A Nanobody Against the Helical Face of a GYD Family Protein

The surface covered by this nanobody was a largely helical face of a bacterial GYD family protein. One helical stretch presented mostly charged side chains. Another ran from a glutamate and a lysine into a patch of small and hydrophobic residues.

Target sequence: MPTYISLINFTQKGAEAIKDGPKRLDAAKQRLRDAGAEMKAFYLVTGQYDAVSIIEAPNDEVATKLAMGTAALGFVRTQTCRAFAEDDYRKMAASL

Starting nanobody sequence: QVQLQESGGGLVQPGGSLRLSCAASGSISSFLLMGWYRQDPGKGRELVALINKRGEIYYAGSVKGRFTISRDNAKNTVYLEMSSLKPEDTAVYYCNAWRAINDFYLLDFWGQGTQVTVSS

Co-folded model of the target and the binder:
């Protein structure tokens, strides 16, 4: 199943309601499961992003709808990247 | 509860155009994300287009440049304008919407579908 990396920033609304952040995360995890996806990891991070999550989803369309729905709630903005594991990267590079 | 009803499907020749409508029984200004899916018999639903309440849009690659999604909050309607139709666009088209019930959860709404058939 394809892997995606979600790069997350809190909006002003999200920062003001940060105490509810874990509850929103739990709801987001369930939304992913309901769509046949799964959040494999979540990290609060420092730097230009506020959080990073690793997601498995059946395809780009499911991943895109989940990202847009989450962003539409207004607590975060996300950028979602299709990711390839190291083994896939090595195979792709070897076949050049 | 809000209900979604699609209309505008039909039989059309290749290269033709159709406009699908998705009418809501309540205000669509409360929907965070609305869109169109399509389904061939025996297959899963394929995302076609999405539009959020700020007007940001996604198109599937297979329809980009040929289809246009829009929303009219005054008429409580989302549209899919389809042009340059191909036989592979033949499917049942479903309207879908997400609405927040609170800061945590989204409700998922589906219409019953409208058939689009592209053949000579």
């Amino acid at each position: 199943m394809p892997t995606y990396i979600s790069l997350i920033n809190f909006t002003q609304k999200g920062a003001e309601a940060i105490k509810d952040g874990p509850k929103r995360l739990d709801a987001a995890k369930q939304r992913l499961r309901d769509a046949g996806a799964e959040m494999k990891a979540f990290y609060l991070v420092t730097g230009q992003y506020d959080a990073v999550s690793i997601i498995e989803a059946p395809n780009d369309e499911v991943a895109t709808k989940l990202a847009m729905g989450t962003a539409a709630l207004g607590f975060v903005r996300t950028q979602t990247c299709r990711a390839f594991a190291e083994d896939d990267y090595r195979k792709m590079a070897a076949s050049l | 509860q809000v209900q979604l009803q699609e209309s505008g499907g039909g039989l059309v020749q290749p290269g033709g155009s159709l406009r699908l409508s998705c009418a809501a029984s309540g205000s669509i200004s409360s929907f965070l994300l609305m869109g169109w899916y399509r389904q061939d018999p025996g297959k899963g639903r394929e995302l076609v287009a999405l539009i959020n309440k700020r007007g940001e849009i996604y198109y599937a690659g297979s329809v980009k440049g040929r289809f246009t999604i829009s929303r009219d909050n005054a008429k409580n309607t989302v549209y899919l304008e389809m042009s340059s139709l191909k036989p592979e666009d033949t499917a049942v088209y479903y309207c879908n919407a997400w609405r927040a019930i609170n800061d945590f959860y989204l409700l998922d709404f589906w219409g019953q579908g409208t058939q689009v058939t592209v053949s000579s």

Residues are numbered sequentially along each chain, without an antibody numbering scheme. All structures and binding changes here were computed, reflecting how a structure prediction model rated each variant's interface, and none was measured.

In the starting model, the nanobody's CDR3 loop reached the target's Asp20, Lys23, Arg24, Ala27 and Arg31, while CDR1 lay against Met68, Ala72 and Leu73. The target's Lys65 formed hydrogen bonds with the binder's Tyr37 and Asn96. Each variant was compared with the parent sequence, the best design up to that point.

The first variant combined W98E and F104Y in CDR3. Trp98 had packed against the target's Arg31, Lys65 and Gly69. Phe104 had rested on the target's Asp20, Lys23 and Arg24, with a backbone hydrogen bond to Arg31. The predicted effect was strongly negative, and the complex could not be modelled reliably. Trading a broad indole ring for a carboxylate may have removed important packing, although the two mutations could not be separated.

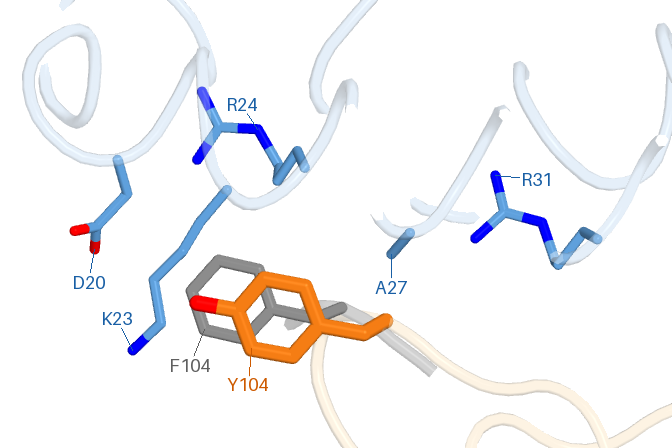
F104Y beside Asp20, Lys23, Arg24, Ala27 and Arg31, with the old side chain in gray, the new one in orange and target residues in blue. Here and below, any dashes link polar atoms that lie close in one sampled model; only those that persist from model to model count as bonds in the text.

F104Y was next paired with N96S, which replaced the CDR3 asparagine bonded to the target's Lys65. The modelled interaction became much weaker, and its geometry was uncertain. Serine may have been too short to reach the lysine, or the hydroxyl added at position 104 may have fitted poorly.

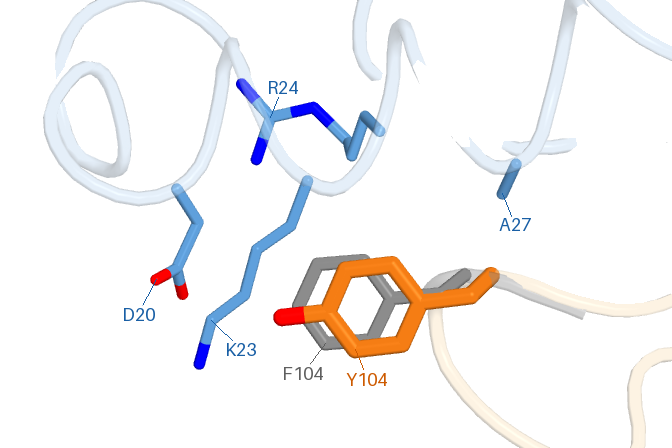
F104Y near the target's Asp20, Lys23, Arg24 and Ala27.

K53R changed a CDR2 lysine that had no consistent contact with the target. Predicted binding was essentially unchanged, so the mutation was not kept. Arginine formed a hydrogen bond to the backbone of the target's Ala72, but packing shifted elsewhere: the binder's Leu33 gained contact with Lys65, while its Tyr37 and Leu106 lost some packing. These changes may have cancelled out.

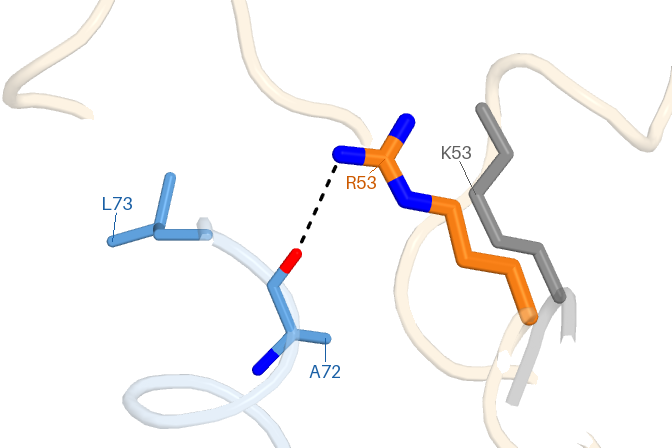
K53R with the target's Ala72 and Leu73.

In CDR1, L32I altered a leucine that sat on the target's Ala72 and Leu73. This was computed to be favorable, and the variant became the parent sequence. Isoleucine kept those contacts and also reached Gly69. The binder's Asn52 now packed on Ala72 and bonded to the backbone of Met68, and its Leu33 reached Lys65, though Tyr37 and Leu106 again lost some packing. Branching nearer the backbone probably suited the shallow surface left by the target's glycine and alanine.

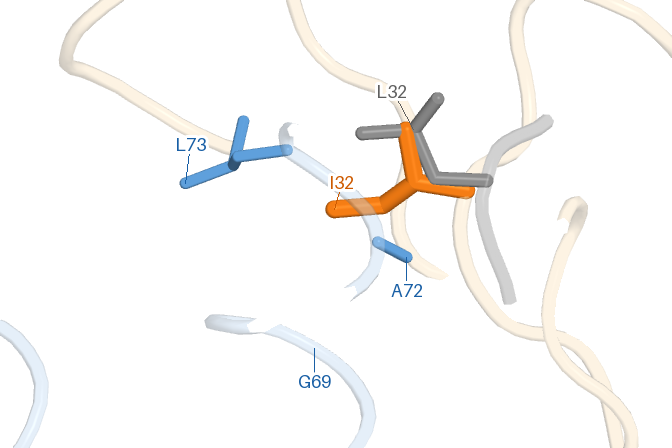
L32I against the target's Gly69, Ala72 and Leu73.

Y105T replaced the CDR3 tyrosine that leaned on the target's Ala27. The predicted effect was neutral, and the parent sequence stood. Threonine made no lasting contact, and the binder's Trp98 lost its packing on Arg31, which suggested that neither interaction was essential here.

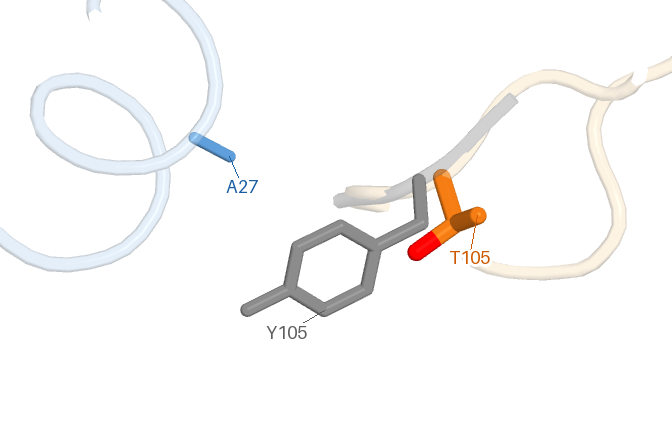
Y105T near the target's Ala27.

Y105I exchanged the same ring on the target's Ala27 for a branched hydrocarbon. The modelled interaction was about as strong as before, and the mutation was left behind. Isoleucine also failed to hold the contact, and the binder's Tyr58 came away from Met68. Polar and nonpolar replacements thus fared alike, as might be expected of a peripheral position.

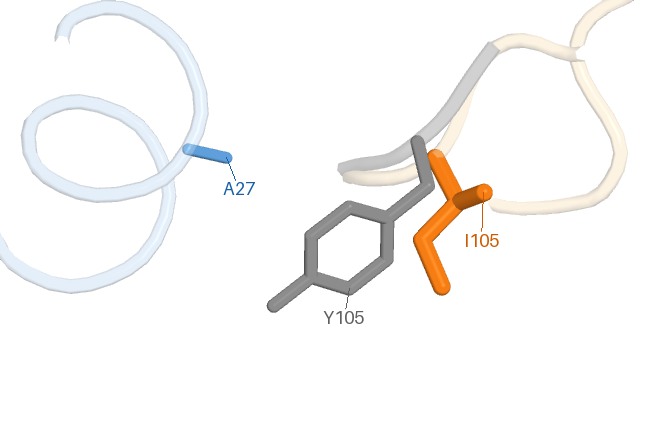
Y105I near the target's Ala27.

Another variant joined Y58V with F104I. Tyr58, in CDR2, had covered the target's Thr64 and Met68, and Phe104 had lain on Asp20, Lys23 and Arg24. The pair was expected to hurt badly, and no dependable binding arrangement emerged. Both mutations swapped a flat ring for a smaller branched group, so lost packing at either site could have been responsible.

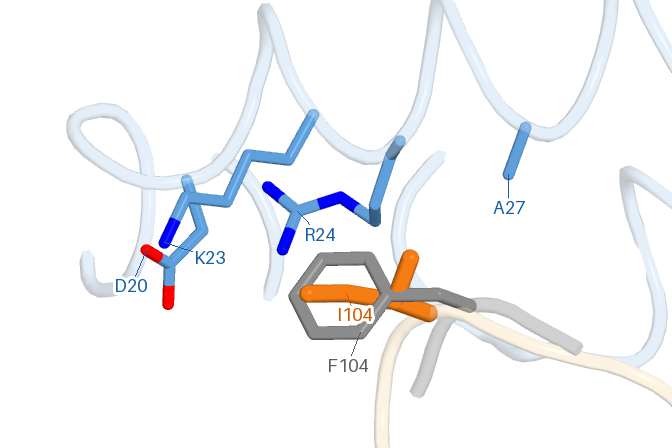
F104I with the target's Asp20, Lys23, Arg24 and Ala27.

K53R was then combined with D108E in CDR3. In the parent sequence, Lys53 only grazed the target's Ala72, and Asp108 only grazed Lys65. The modelled interaction grew stronger, and both mutations were carried forward. Arg53 bonded to the backbone of Ala72, and Glu108 formed a salt bridge with Lys65, plausibly because its extra methylene brought the charge within reach. K53R alone had been neutral in an earlier parent, which hinted at a role for the glutamate, but D108E was never tested alone.

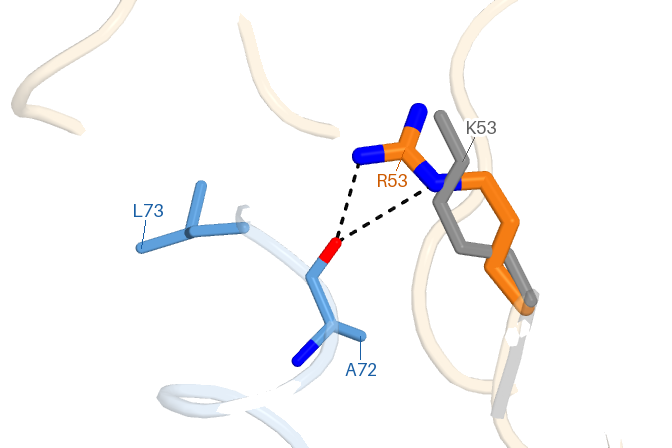
K53R beside the target's Ala72 and Leu73.

W98Y put a smaller aromatic residue in place of the tryptophan, which by now touched the target's Arg31, Lys65, Leu66 and Gly69. It was computed to be highly unfavorable, with no trustworthy model of the complex. Tyrosine's single ring probably could not span the two helical stretches as the indole had.

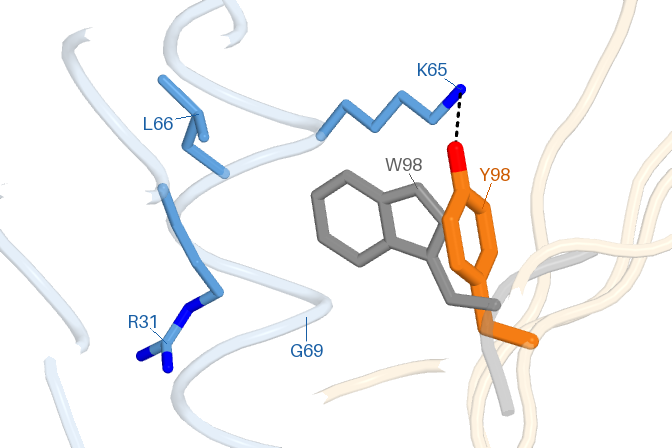
W98Y among the target's Arg31, Lys65, Leu66 and Gly69.

W98E, now on its own, placed an acid in that same site between the target's Arg31 and Lys65. The predicted effect was sharply negative. Glu98 did form a salt bridge with Lys65, but the tryptophan's packing was gone, as was the bond from the binder's Asn52 to the Met68 backbone. A charge pair apparently could not replace the broad surface of the indole.

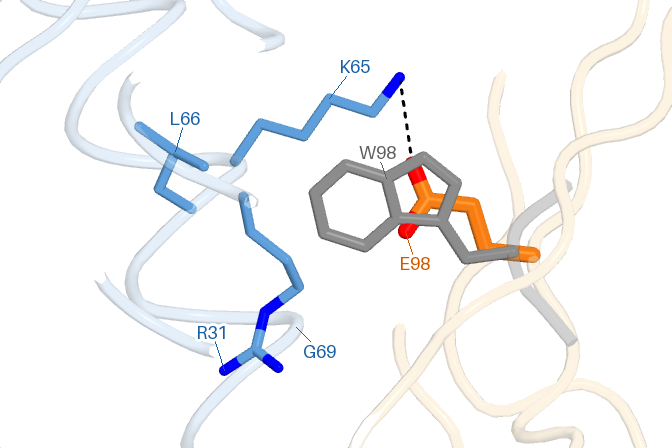
W98E among the target's Arg31, Lys65, Leu66 and Gly69.

L106V shortened a CDR3 leucine that packed on the target's Arg31 and Leu73. The change was expected to help, and it entered the parent sequence. Valine touched those residues only lightly, while the binder's Arg54 gained packing on the target's Ala71. The local contacts did not explain the gain, though a smaller side chain may have let the nanobody settle more comfortably.

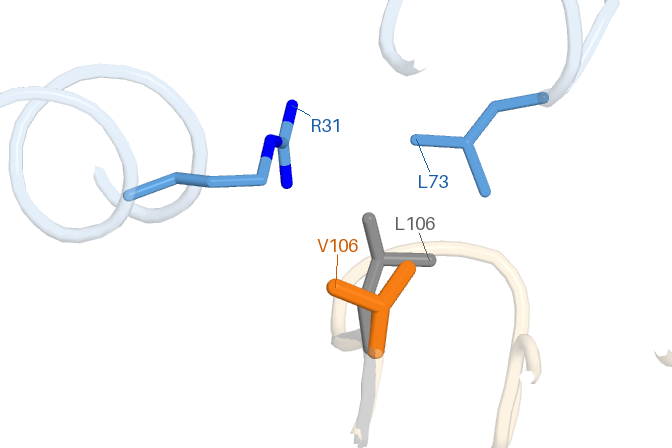
L106V with the target's Arg31 and Leu73.

I51L and F104W were introduced together. Ile51, in CDR2, had just brushed the target's Met68, while Phe104 occupied its site on Asp20, Lys23 and Arg24. The modelled interaction became weaker. Leu51 remained marginal, whereas Trp104 kept the backbone bond to Arg31 but packed on Arg24 and Ala27, leaving Asp20 and Lys23. The larger ring may have fitted less well, although a contribution from I51L could not be excluded.

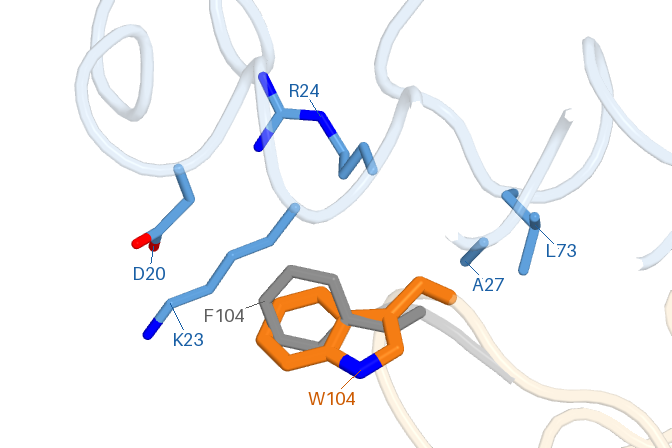
F104W with the target's Asp20, Lys23, Arg24, Ala27 and Leu73.

V106G removed the side chain that lightly touched the target's Arg31 and Leu73. This was computed to be very unfavorable, and the nanobody could no longer be placed with confidence. Glycine may have left a gap or made CDR3 too flexible, so the predicted benefit of shrinking this residue had a limit.

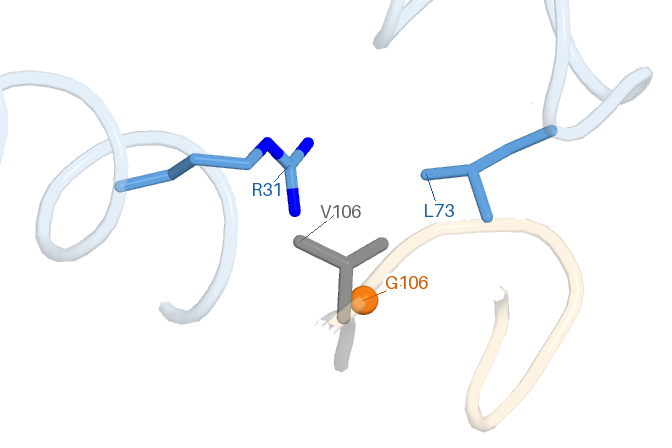
V106G near the target's Arg31 and Leu73, with the variant overlaid on the parent's pose.

Y58D replaced a tyrosine that now packed on the target's Glu61 and Thr64 and formed a hydrogen bond with Glu61. The predicted effect was strongly negative, and no reliable pose was found. Aspartate lacked the ring and would have brought a negative charge near the glutamate. Loss of the ring could also have contributed to the earlier result with valine here.

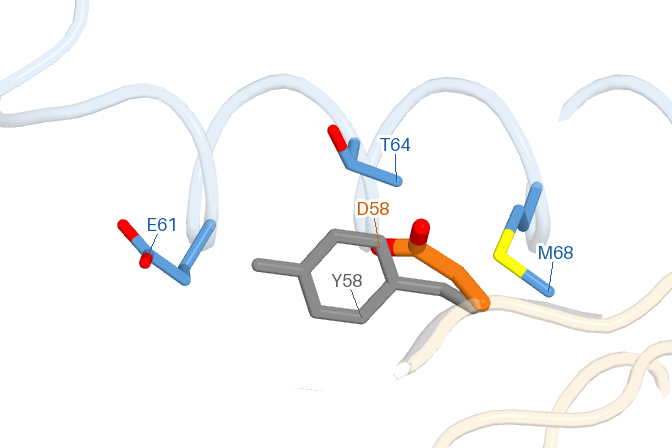
Y58D near the target's Glu61, Thr64 and Met68, with the variant overlaid on the parent's pose.

N52R was combined with V106L. Asn52, in CDR2, had bonded to the backbone of the target's Met68 and packed on Met68 and Ala72, while Val106 had skimmed Arg31 and Leu73. The modelled interaction weakened greatly. Leu106 regained its packing, and Arg52 lay on Met68, Ala71 and Ala72 without the backbone bond. The binder's Arg53 also lost its bond to Ala72, and its Arg54 left Ala71 and Ala72. A third consecutive arginine may have crowded the loop, but undoing L106V probably contributed too.

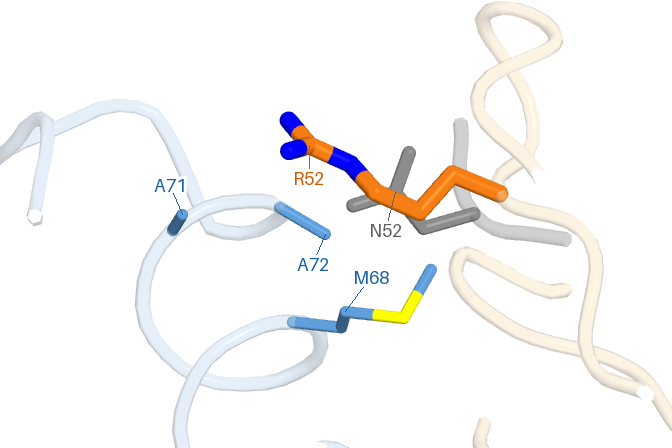
N52R against the target's Met68, Ala71 and Ala72.

I57V and Y105A trimmed a CDR2 isoleucine in slight contact with the target's Met68 and the tyrosine on Ala27. Together they were expected to hurt considerably. Val57 still brushed Met68, and Ala105 made no stable contact. Since threonine and isoleucine had lost the same contact without a predicted penalty, the contacts did not explain this result, and either mutation might have disturbed its loop.

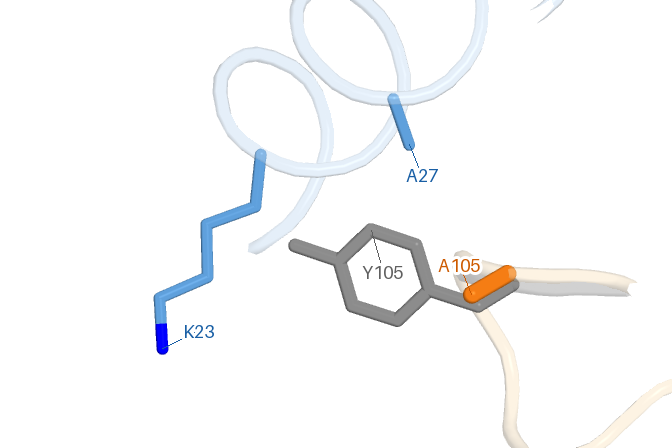
Y105A near the target's Lys23 and Ala27.

The best design carried L32I, K53R, L106V and D108E. Its interface was modelled with confidence, and its predicted binding was far better than that of the starting nanobody.

Final nanobody sequence: QVQLQESGGGLVQPGGSLRLSCAASGSISSFILMGWYRQDPGKGRELVALINRRGEIYYAGSVKGRFTISRDNAKNTVYLEMSSLKPEDTAVYYCNAWRAINDFYVLEFWGQGTQVTVSS

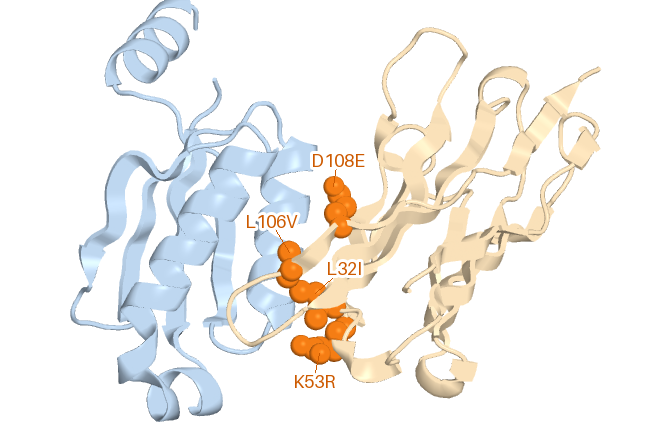
The final complex, with the target in pale blue, the binder in pale orange and the side chains that differ from the start as orange spheres.

Against this target, the predictions favor surrounding its Lys65 with hydrogen bonds from the binder's Tyr37 and Asn96, a salt bridge from Glu108, and packing from Leu33, Leu50 and Trp98. They favor tryptophan at binder position 98 and tyrosine at 58, facing the target's Glu61 and Thr64. Phenylalanine at 104 appears worth keeping, although it was only changed alongside other residues. Near the target's Leu73, the predictions prefer isoleucine at binder position 32 and valine at 106, while Asn52 and Arg53 supply bonds to the backbone of the target's Met68 and Ala72. Position 105 tolerates threonine or isoleucine in the models. The predictions argue against a smaller ring or an acid at 98, aspartate at 58 and glycine at 106 and, less certainly, against a bulky arginine at 52.